# Tuning an antibody Fv against an FHA domain-containing protein

The target is an FHA domain-containing protein from Hyphomicrobiales.

Target sequence: MSNETKITRRGEASGSGEALDDISTQLIRDKSNQVIGKLTVVEGPGAGNSVNVYSGTNQIGRGNDMRIQVNFGDDTISRQQHAVITYDAKNLEVRIYDGGKPGGLWVNGNRITADQAVKFGDLIKLGETTLKLEQA

Starting Fv, with heavy (HC) and light (LC) chains each numbered sequentially: VH: QVQLLQSGAELVRPGSSVKISCKASGYDINSGRLHWVKQRPGQGLEWIGQILALLMMKHYNGNFRDKATLTADKSSSTAYMHLSSLTSEDSAVYFCARLGSYDADRNYWGQGTLVTVSA VL: DIQMTQSPASLSVSVGETVTITCRASENIGNYLIWYQQKQGKSPQLLVYATSNPADGVPSRFSGSGSGTQYSLKINSLQSEDFGSYYCQHGYYSPSTFGAGTKLEIK

Predicted complex (target, then binder):
Amino acid sequence: MSNETKITRRGEASGSGEALDDISTQLIRDKSNQVIGKLTVVEGPGAGNSVNVYSGTNQIGRGNDMRIQVNFGDDTISRQQHAVITYDAKNLEVRIYDGGKPGGLWVNGNRITADQAVKFGDLIKLGETTLKLEQA
Amino acid sequence: QVQLLQSGAELVRPGSSVKISCKASGYDINSGRLHWVKQRPGQGLEWIGQILALLMMKHYNGNFRDKATLTADKSSSTAYMHLSSLTSEDSAVYFCARLGSYDADRNYWGQGTLVTVSA
Amino acid sequence: DIQMTQSPASLSVSVGETVTITCRASENIGNYLIWYQQKQGKSPQLLVYATSNPADGVPSRFSGSGSGTQYSLKINSLQSEDFGSYYCQHGYYSPSTFGAGTKLEIK
């Protein structure tokens, strides 16, 4: 199967036109476009849609410059950096980071305001949208 | 032992700028959010903003968005706050702090940096 | 933004009395409420986090409580070393605003 999403393209610096805060390259130097999973909307606007989760750093927001764009009609999701998901291939660990936005971030019904490990099957709520983290 | 050591007092003129440093020891500056707080003489605490150096994520109080700029140097474990276009209203003690409201983080405060804006 | 309304602004009380300081948040902050003590000329020090958890070394006479929008710090049997200023802060989202403070003076 030739997966265009299974691209061997090395690293992708996540960047908006404001590259001064190059978030995608400072924490985890894994720049591959390897898909490690997906987020599927299970409740809220856009139910049934999925977006890919990549190795390295994944900014989540409504903006079209987010590596994980969630823009199915939930305006309580911030345009920029509502949350960040990282995958550390060395430790096989997925973490989620709260962006400090008013729409909030919940993992399995628990509000978070910093970061924590997450695993496949977990429910992640941003604003009014609930996403299930699924293995690829 | 976590410590936050701030740069020394500043006496500056109106219209100038100042850069306050906050050096972390005893922990990796990347491991948590660093907050900045203002306290004018005889007044309460005012939240300026935060930086998560690991992801270069920043958030500012709207009152400080055009006043303060937060940066960090991961290699020296030092965070910075730049204050611009200083007026007498900017005369205060400024704190850096590691602030957390949940189980992963302990609260630690720098000693404060007095900034005096005087003609 | 979440406004934190702290009361009273000041108190003058005797050693041995019980003091209650309150904070009201303009919206539900989910128990993400922090209490600090500040001595004059010093940095704030953590007393209570997550509404009711005392920080290490905080005497048992300090207790926090509350939920939703209403939170309290109680100091039982006040000691002379307890005078100073007290602040609440929410950690629910940014900006993480403070209450205006309570100055506690010993008669």
């Amino acid at each position: 199967m030739s997966n265009e999403t299974k691209i061997t393209r090395r690293g992708e610096a996540s960047g908006s036109g404001e590259a001064l805060d190059d978030i995608s390259t400072q924490l985890i130097r894994d720049k591959s476009n390897q898909v490690i999973g997906k987020l599927t909307v299970v409740e809220g606007p856009g139910a049934g849609n999925s977006v890919n989760v990549y190795s390295g750093t994944n900014q989540i927001g409504r903006g079209n410059d987010m590596r994980i764009q969630v823009n199915f009609g939930d305006d309580t999701i911030s345009r920029q950096q509502h949350a960040v998901i990282t995958y550390d291939a060395k430790n096989l660990e997925v973490r989620i980071y709260d962006g400090g936005k008013p729409g909030g971030l919940w993992v399995n019904g628990n509000r978070i305001t910093a970061d924590q490990a997450v695993k496949f099957g977990d429910l992640i709520k941003l604003g009014e949208t609930t996403l299930k983290l699924e293995q690829a | 032992q976590v410590q936050l050591l701030q740069s020394g007092a500043e006496l500056v003129r109106p219209g100038s700028s100042v850069k306050i440093s906050c050096k972390a020891s005893g922990y990796d500056i990347n491991s948590g959010r660093l907050h900045w707080v203002k306290q004018r003489p005889g007044q309460g605490l005012e939240w300026i903003g935060q930086i998560l150096a690991l992801l270069m994520m920043k958030h500012y109080n709207g009152n400080f968005r055009d006043k303060a700029t937060l940066t960090a140097d991961k290699s020296s474990s030092t965070a910075y706050m730049h204050l611009s276009s200083l007026t007498s209203e900017d005369s205060a003690v400024y704190f850096c702090a590691r602030l957390g409201s949940y189980d992963a983080d302990r609260n630690y405060w720098g000693q404060g940096t007095l900034v005096t804006v005087s003609a | 933004d979440i406004q934190m309304t702290q009361s009273p602004a000041s108190l003058s009380v005797s050693v041995g009395e019980t003091v209650t300081i309150t904070c009201r948040a303009s919206e539900n902050i989910g128990n993400y409420l922090i209490w600090y003590q500040q001595k004059q000329g010093k940095s704030p020090q953590l007393l209570v986090y997550a509404t009711s958890n005392p920080a290490d070394g905080v005497p048992s006479r300090f207790s926090g409580s509350g939920s939703g929008t209403q939170y309290s710090l109680k100091i039982n049997s006040l000691q002379s070393e307890d005078f100073g200023s007290y602040y609440c802060q929410h950690g629910y989202y940014s900006p993480s605003t403070f209450g205006a403070g309570t100055k506690l003076e010993i008669k």

All structures and outcomes here are computed predictions, with no experimental confirmation.

## Step 1: HC L52G, HC H59E, LC Y93N

Together, HC L52G, HC H59E and LC Y93N are expected to weaken the starting complex greatly. HC Leu52 originally rests on target Tyr97, HC His59 grazes target Gly99 and Gly100, and LC Tyr93 lies against target Lys101 and Pro102. The variant cannot be placed reliably. Stripping two packing side chains is a plausible cause, but the changes cannot be separated.

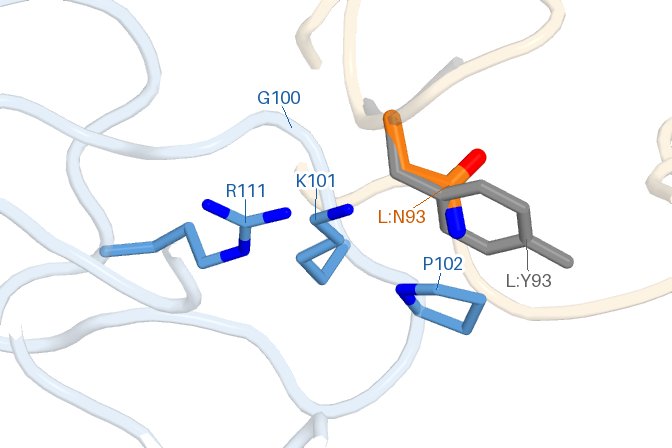
LC Y93N laid onto the earlier pose near target Lys101 and Pro102, with the old side chain gray, the new one orange and the target blue. These views use one predicted model apiece and draw its polar contacts as dashes; the discussion ignores those that don't recur across predictions.

## Step 2: HC L55V

In this binder, HC L55V is predicted to boost binding. The leucine packs against target Val84 and Tyr97, whereas valine meets Val84 and Gln59, all strand residues. The pose shifts: HC Leu54 reaches target Val84, and HC Arg33 gains a salt bridge to target Asp98 and contact with Gly99. A shorter hydrophobic side chain may let CDR-H2 settle better on the strands. This becomes the baseline.

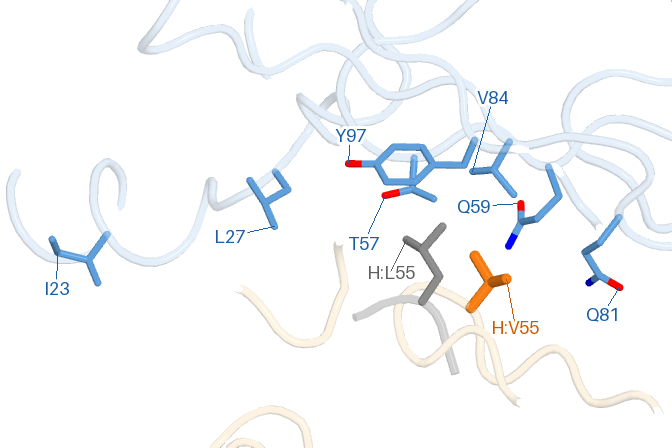
HC L55V beside target Gln59, Val84 and Tyr97.

## Step 3: HC G32N, LC Y32W, LC Y92D

In terms of predicted binding, combining HC G32N, LC Y32W and LC Y92D is a long way backward from the baseline. HC Gly32 only brushes target Tyr97 and Asp115, but both LC tyrosines pack and hydrogen-bond with target Arg111. No dependable pose remains. Aspartate might seem a natural partner for arginine, yet any attraction fails to rescue this combination.

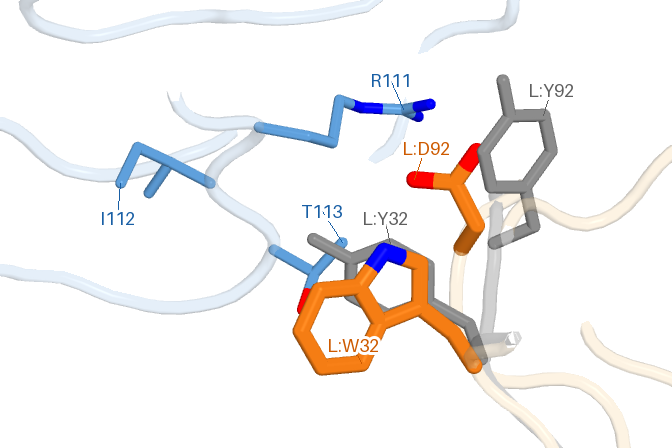
LC Y32W and Y92D overlaid on the earlier pose, by target Arg111 and Thr113.

## Step 4: HC R33L, LC Y92R, LC Y93K

What HC R33L, LC Y92R and LC Y93K do, basically, is sharply reduce predicted binding. Leucine cannot reproduce the salt bridge and hydrogen bond from HC Arg33 to target Asp98. The LC changes also replace aromatic rings with positive charges near target Arg111 and Lys101. Repulsion is plausible, though there is no trustworthy pose to check.

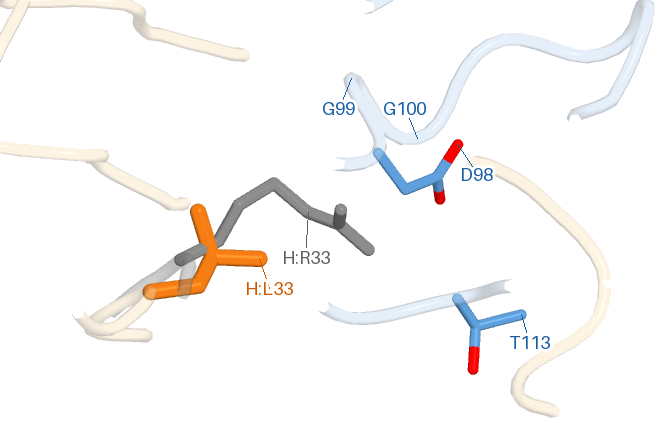
HC R33L overlaid on the earlier pose, by target Asp98 and Gly99.

## Step 5: LC Y93H

In silico, the LC Y93H variant's affinity declines steeply from the baseline. LC Tyr93 sits against target Pro102, and with histidine the Fv has no convincing placement. Aromatic rings pack well on proline, and the smaller, more polar imidazole is probably a poor substitute.

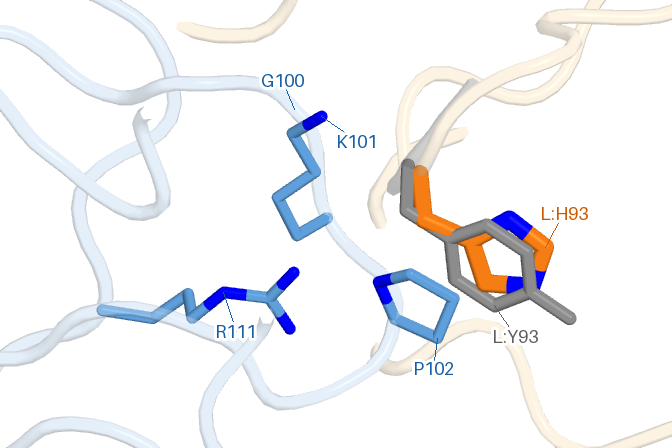
LC Y93H overlaid on the earlier pose, by target Lys101 and Pro102.

## Step 6: LC Y92N

Note that LC Y92N alone is expected to weaken the complex severely. LC Tyr92 packs against target Arg111 and hydrogen-bonds to it through its own backbone. Asparagine still offers that backbone, yet the pose becomes uncertain, suggesting that the ring itself matters.

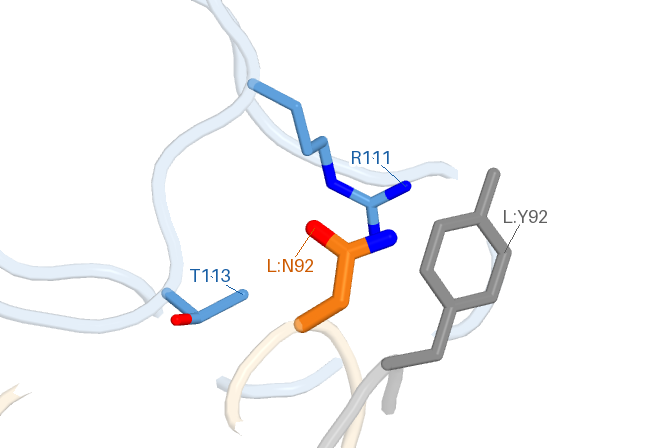
LC Y92N beside target Arg111 and Thr113.

## Step 7: HC R33E, LC Y32L, LC Y92D

In this binder, HC R33E, LC Y32L and LC Y92D reduce modelled binding. The HC change reverses the charge facing target Asp98, while the LC changes remove both rings from target Arg111. Either could account for the unreliable pose. The contacts do not explain why the loss is milder than with LC Y92N alone.

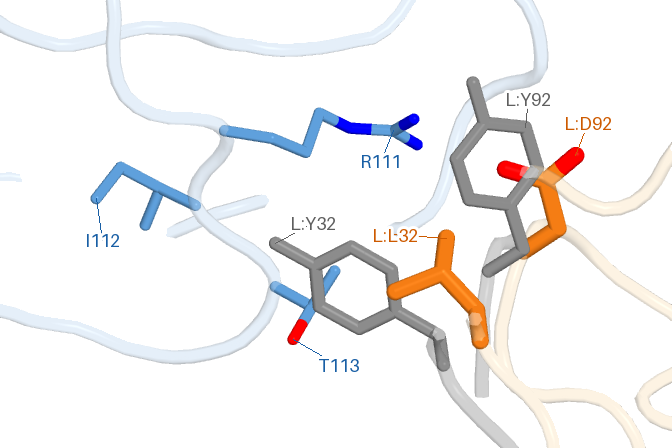
LC Y32L and Y92D overlaid on the earlier pose, by target Arg111 and Thr113.

## Step 8: HC S31K, HC M57D, LC Y92Q

For predicted binding, HC S31K with HC M57D and LC Y92Q is a major setback. HC Ser31 hardly touches the target, but HC Met57 lies on target Gln81 and Gly99, where a carboxylate may be costly to bury. The variant has no settled pose, and losing the LC Tyr92 ring could be reason enough.

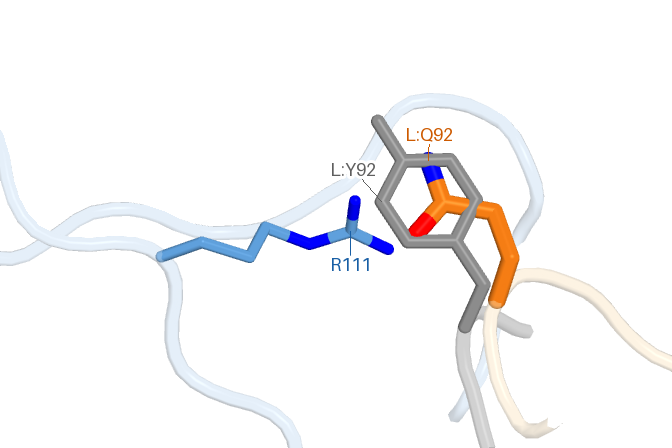
LC Y92Q overlaid on the earlier pose, by target Arg111.

## Step 9: HC S31D, HC M57Y, HC S101W

What HC S31D, M57Y and S101W do is cut predicted binding drastically. HC Ser31 skims target Tyr97 and Asp115, and HC Ser101 skims target Thr113. Although the LC tyrosines are intact, no credible pose emerges. The new aspartate may repel target Asp115, or the bulky rings may not fit where serine and flexible methionine do.

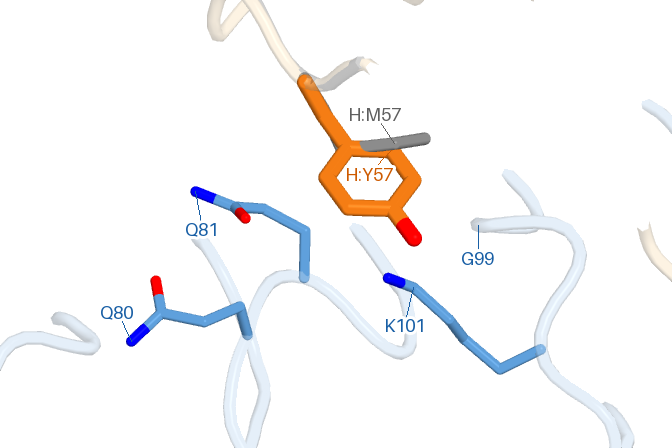
HC M57Y overlaid on the earlier pose, by target Gln81 and Gly99.

## Step 10: HC M56G

In silico, the HC M56G variant's affinity improves over the baseline. The methionine has no consistent target contact, whereas the glycine backbone hydrogen-bonds to target Gln81, perhaps because the loop can bend more freely. As the pose shifts, HC Val55 reaches target Tyr97 and HC Met57 replaces HC Leu54 on target Val84. HC Arg33 gains a bond to the target Ala114 backbone but gives up its salt bridge and its packing on target Gly99. The change is carried forward.

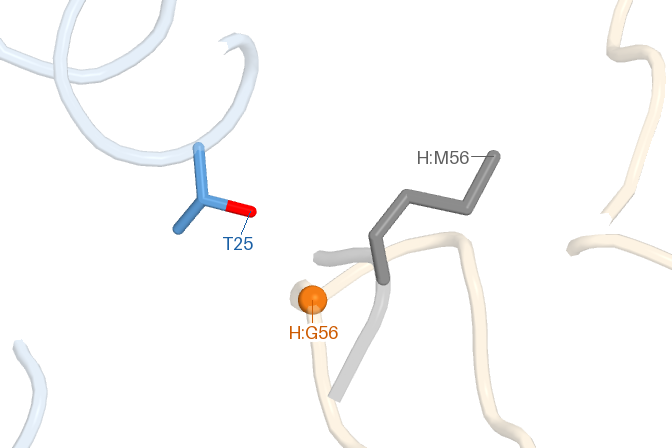
HC M56G near target Thr25, with the old binder laid onto the new pose.

## Step 11: HC R33V

HC R33V is expected to weaken the complex greatly. The arginine hydrogen-bonds to the backbones of target Asp98 and Ala114; valine instead packs against target Tyr97 in a different pose. Since the baseline already lacks the salt bridge, arginine's value probably lies in its reach and hydrogen-bond donors.

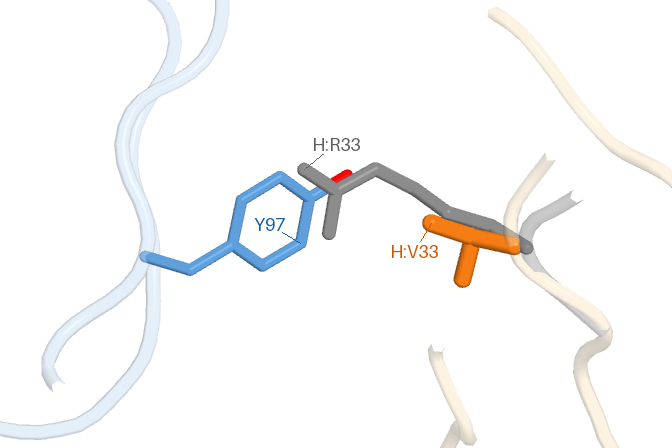
HC R33V near target Tyr97, with the old binder laid onto the new pose.

## Step 12: HC Y102P, LC Y92E, LC S94T

Here HC Y102P, LC Y92E and LC S94T strongly reduce computed binding. In the baseline, HC Tyr102 grazes target Thr113 and LC Ser94 pairs backbone to backbone with target Gly100. The variant's placement is unresolved. Proline or branched threonine could distort the loops, though removing LC Tyr92 from target Arg111 is again a suspect.

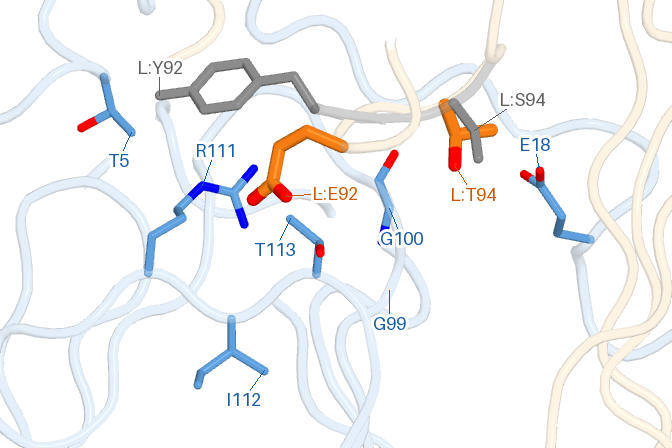
LC Y92E and S94T overlaid on the earlier pose, by target Gly100 and Arg111.

## Step 13: HC L99Q, LC G91S, LC S94A

In terms of predicted binding, HC L99Q with LC G91S and LC S94A is an improvement. HC Gln99 lightly touches target Thr113 and Ala114, where leucine has no stable contact. LC residue 91 still just brushes target Thr113, and LC Ala94 keeps the backbone bond to target Gly100.

The gain may come from the shifted pose. HC Ser101 now hydrogen-bonds to target Asp115, the HC Val55 backbone bonds to target Gln81, and HC Leu54 meets target Tyr97, although HC Met57 leaves target Val84. All three changes enter the baseline, their separate contributions unknown.

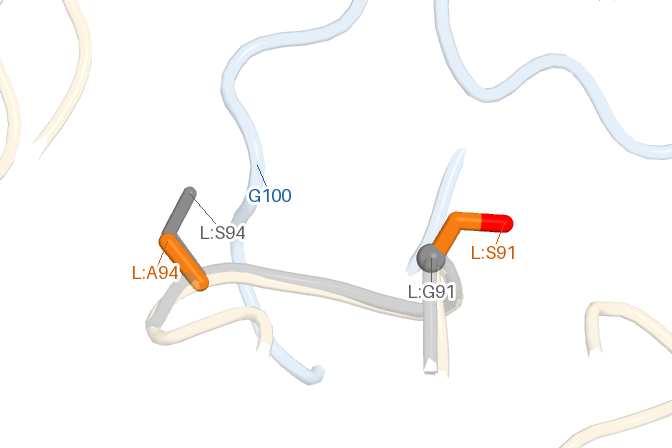
LC S94A and G91S, shown with target Gly100.

## Step 14: HC M57L, HC K58L, LC Y32F

What HC M57L, HC K58L and LC Y32F do, basically, is boost predicted binding. HC residue 57 moves from target Asp98 and Gly99 to Gln81, Val84 and Gly99. HC Leu58 finds a hydrophobic partner in target Ile7, where lysine has no lasting contact. LC Phe32 loses the hydrogen bond to the target Arg111 backbone but still covers Arg111 and Thr113.

The pose shifts again, dropping the contacts just gained by HC Leu54 and Val55. Added nonpolar packing plausibly outweighs these losses, and the set is kept.

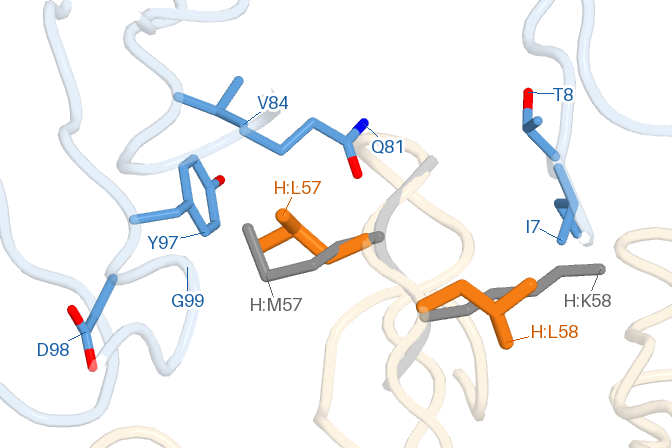
HC M57L and K58L near target Ile7, Gln81 and Val84, with the old binder laid onto the new pose.

## Step 15: HC S31T, HC A53L, HC Y102G

In silico, affinity with HC S31T, A53L and Y102G is about on par with the baseline. HC residue 31 stays without steady contact, and HC Gly102 just reaches target Ala114. HC Leu53 packs against target Thr5 and Ile7, where alanine only grazes Thr5. A pose shift brings HC Asp73 onto target Glu4 but costs a hydrogen bond that HC Gln99 makes to the target Thr113 backbone in the baseline. Gains and losses may cancel, and these changes are not kept.

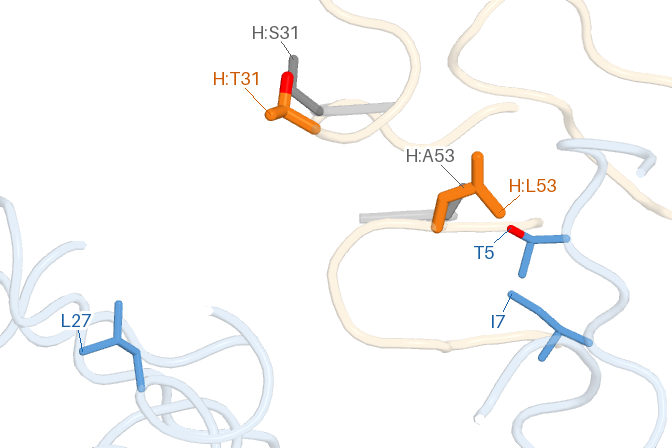
HC A53L and S31T, shown with target Thr5 and Ile7.

## The resulting design

The best design is that of step 14, carrying HC L55V, M56G, M57L, K58L and L99Q with LC Y32F, G91S and S94A. It is predicted to bind far better than the start, through a confidently modelled interface.

Final sequence: VH: QVQLLQSGAELVRPGSSVKISCKASGYDINSGRLHWVKQRPGQGLEWIGQILALVGLLHYNGNFRDKATLTADKSSSTAYMHLSSLTSEDSAVYFCARQGSYDADRNYWGQGTLVTVSA VL: DIQMTQSPASLSVSVGETVTITCRASENIGNFLIWYQQKQGKSPQLLVYATSNPADGVPSRFSGSGSGTQYSLKINSLQSEDFGSYYCQHSYYAPSTFGAGTKLEIK

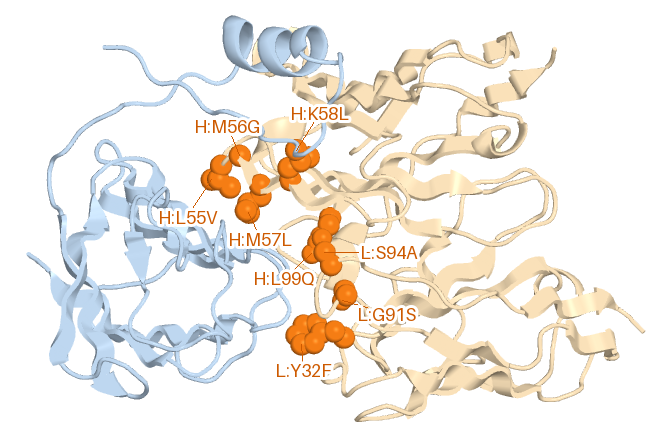
The whole final complex, with the target pale blue, the binder pale orange and side chains that differ from the start as orange spheres.

## What this target wants

The predictions favor arginine at HC 33, bridging the backbones of target Asp98 and Ala114, and tyrosines at LC 92 and 93, against target Arg111 and Pro102. Single changes show all three positions to be sensitive. Phenylalanine serves at LC 32, and alanine suffices at LC 94, which bonds through its backbone.

In CDR-H2, they favor aliphatic side chains around a flexible HC Gly56: HC Leu52, Val55 and Leu57 cover target Tyr97 and Val84, and HC Leu58 meets target Ile7. Polar HC Gln99 and Ser101 bond to target Thr113 and Asp115. HC framework residues Tyr60, Arg65, Ala68 and Thr69 engage target Arg9, though their importance is untested.

The predictions argue against replacing HC Arg33 or trading the CDR-L3 tyrosines for polar or charged residues. Every combination that introduces a charged side chain fares worse, even where the charges look complementary, although none isolates charge as the cause.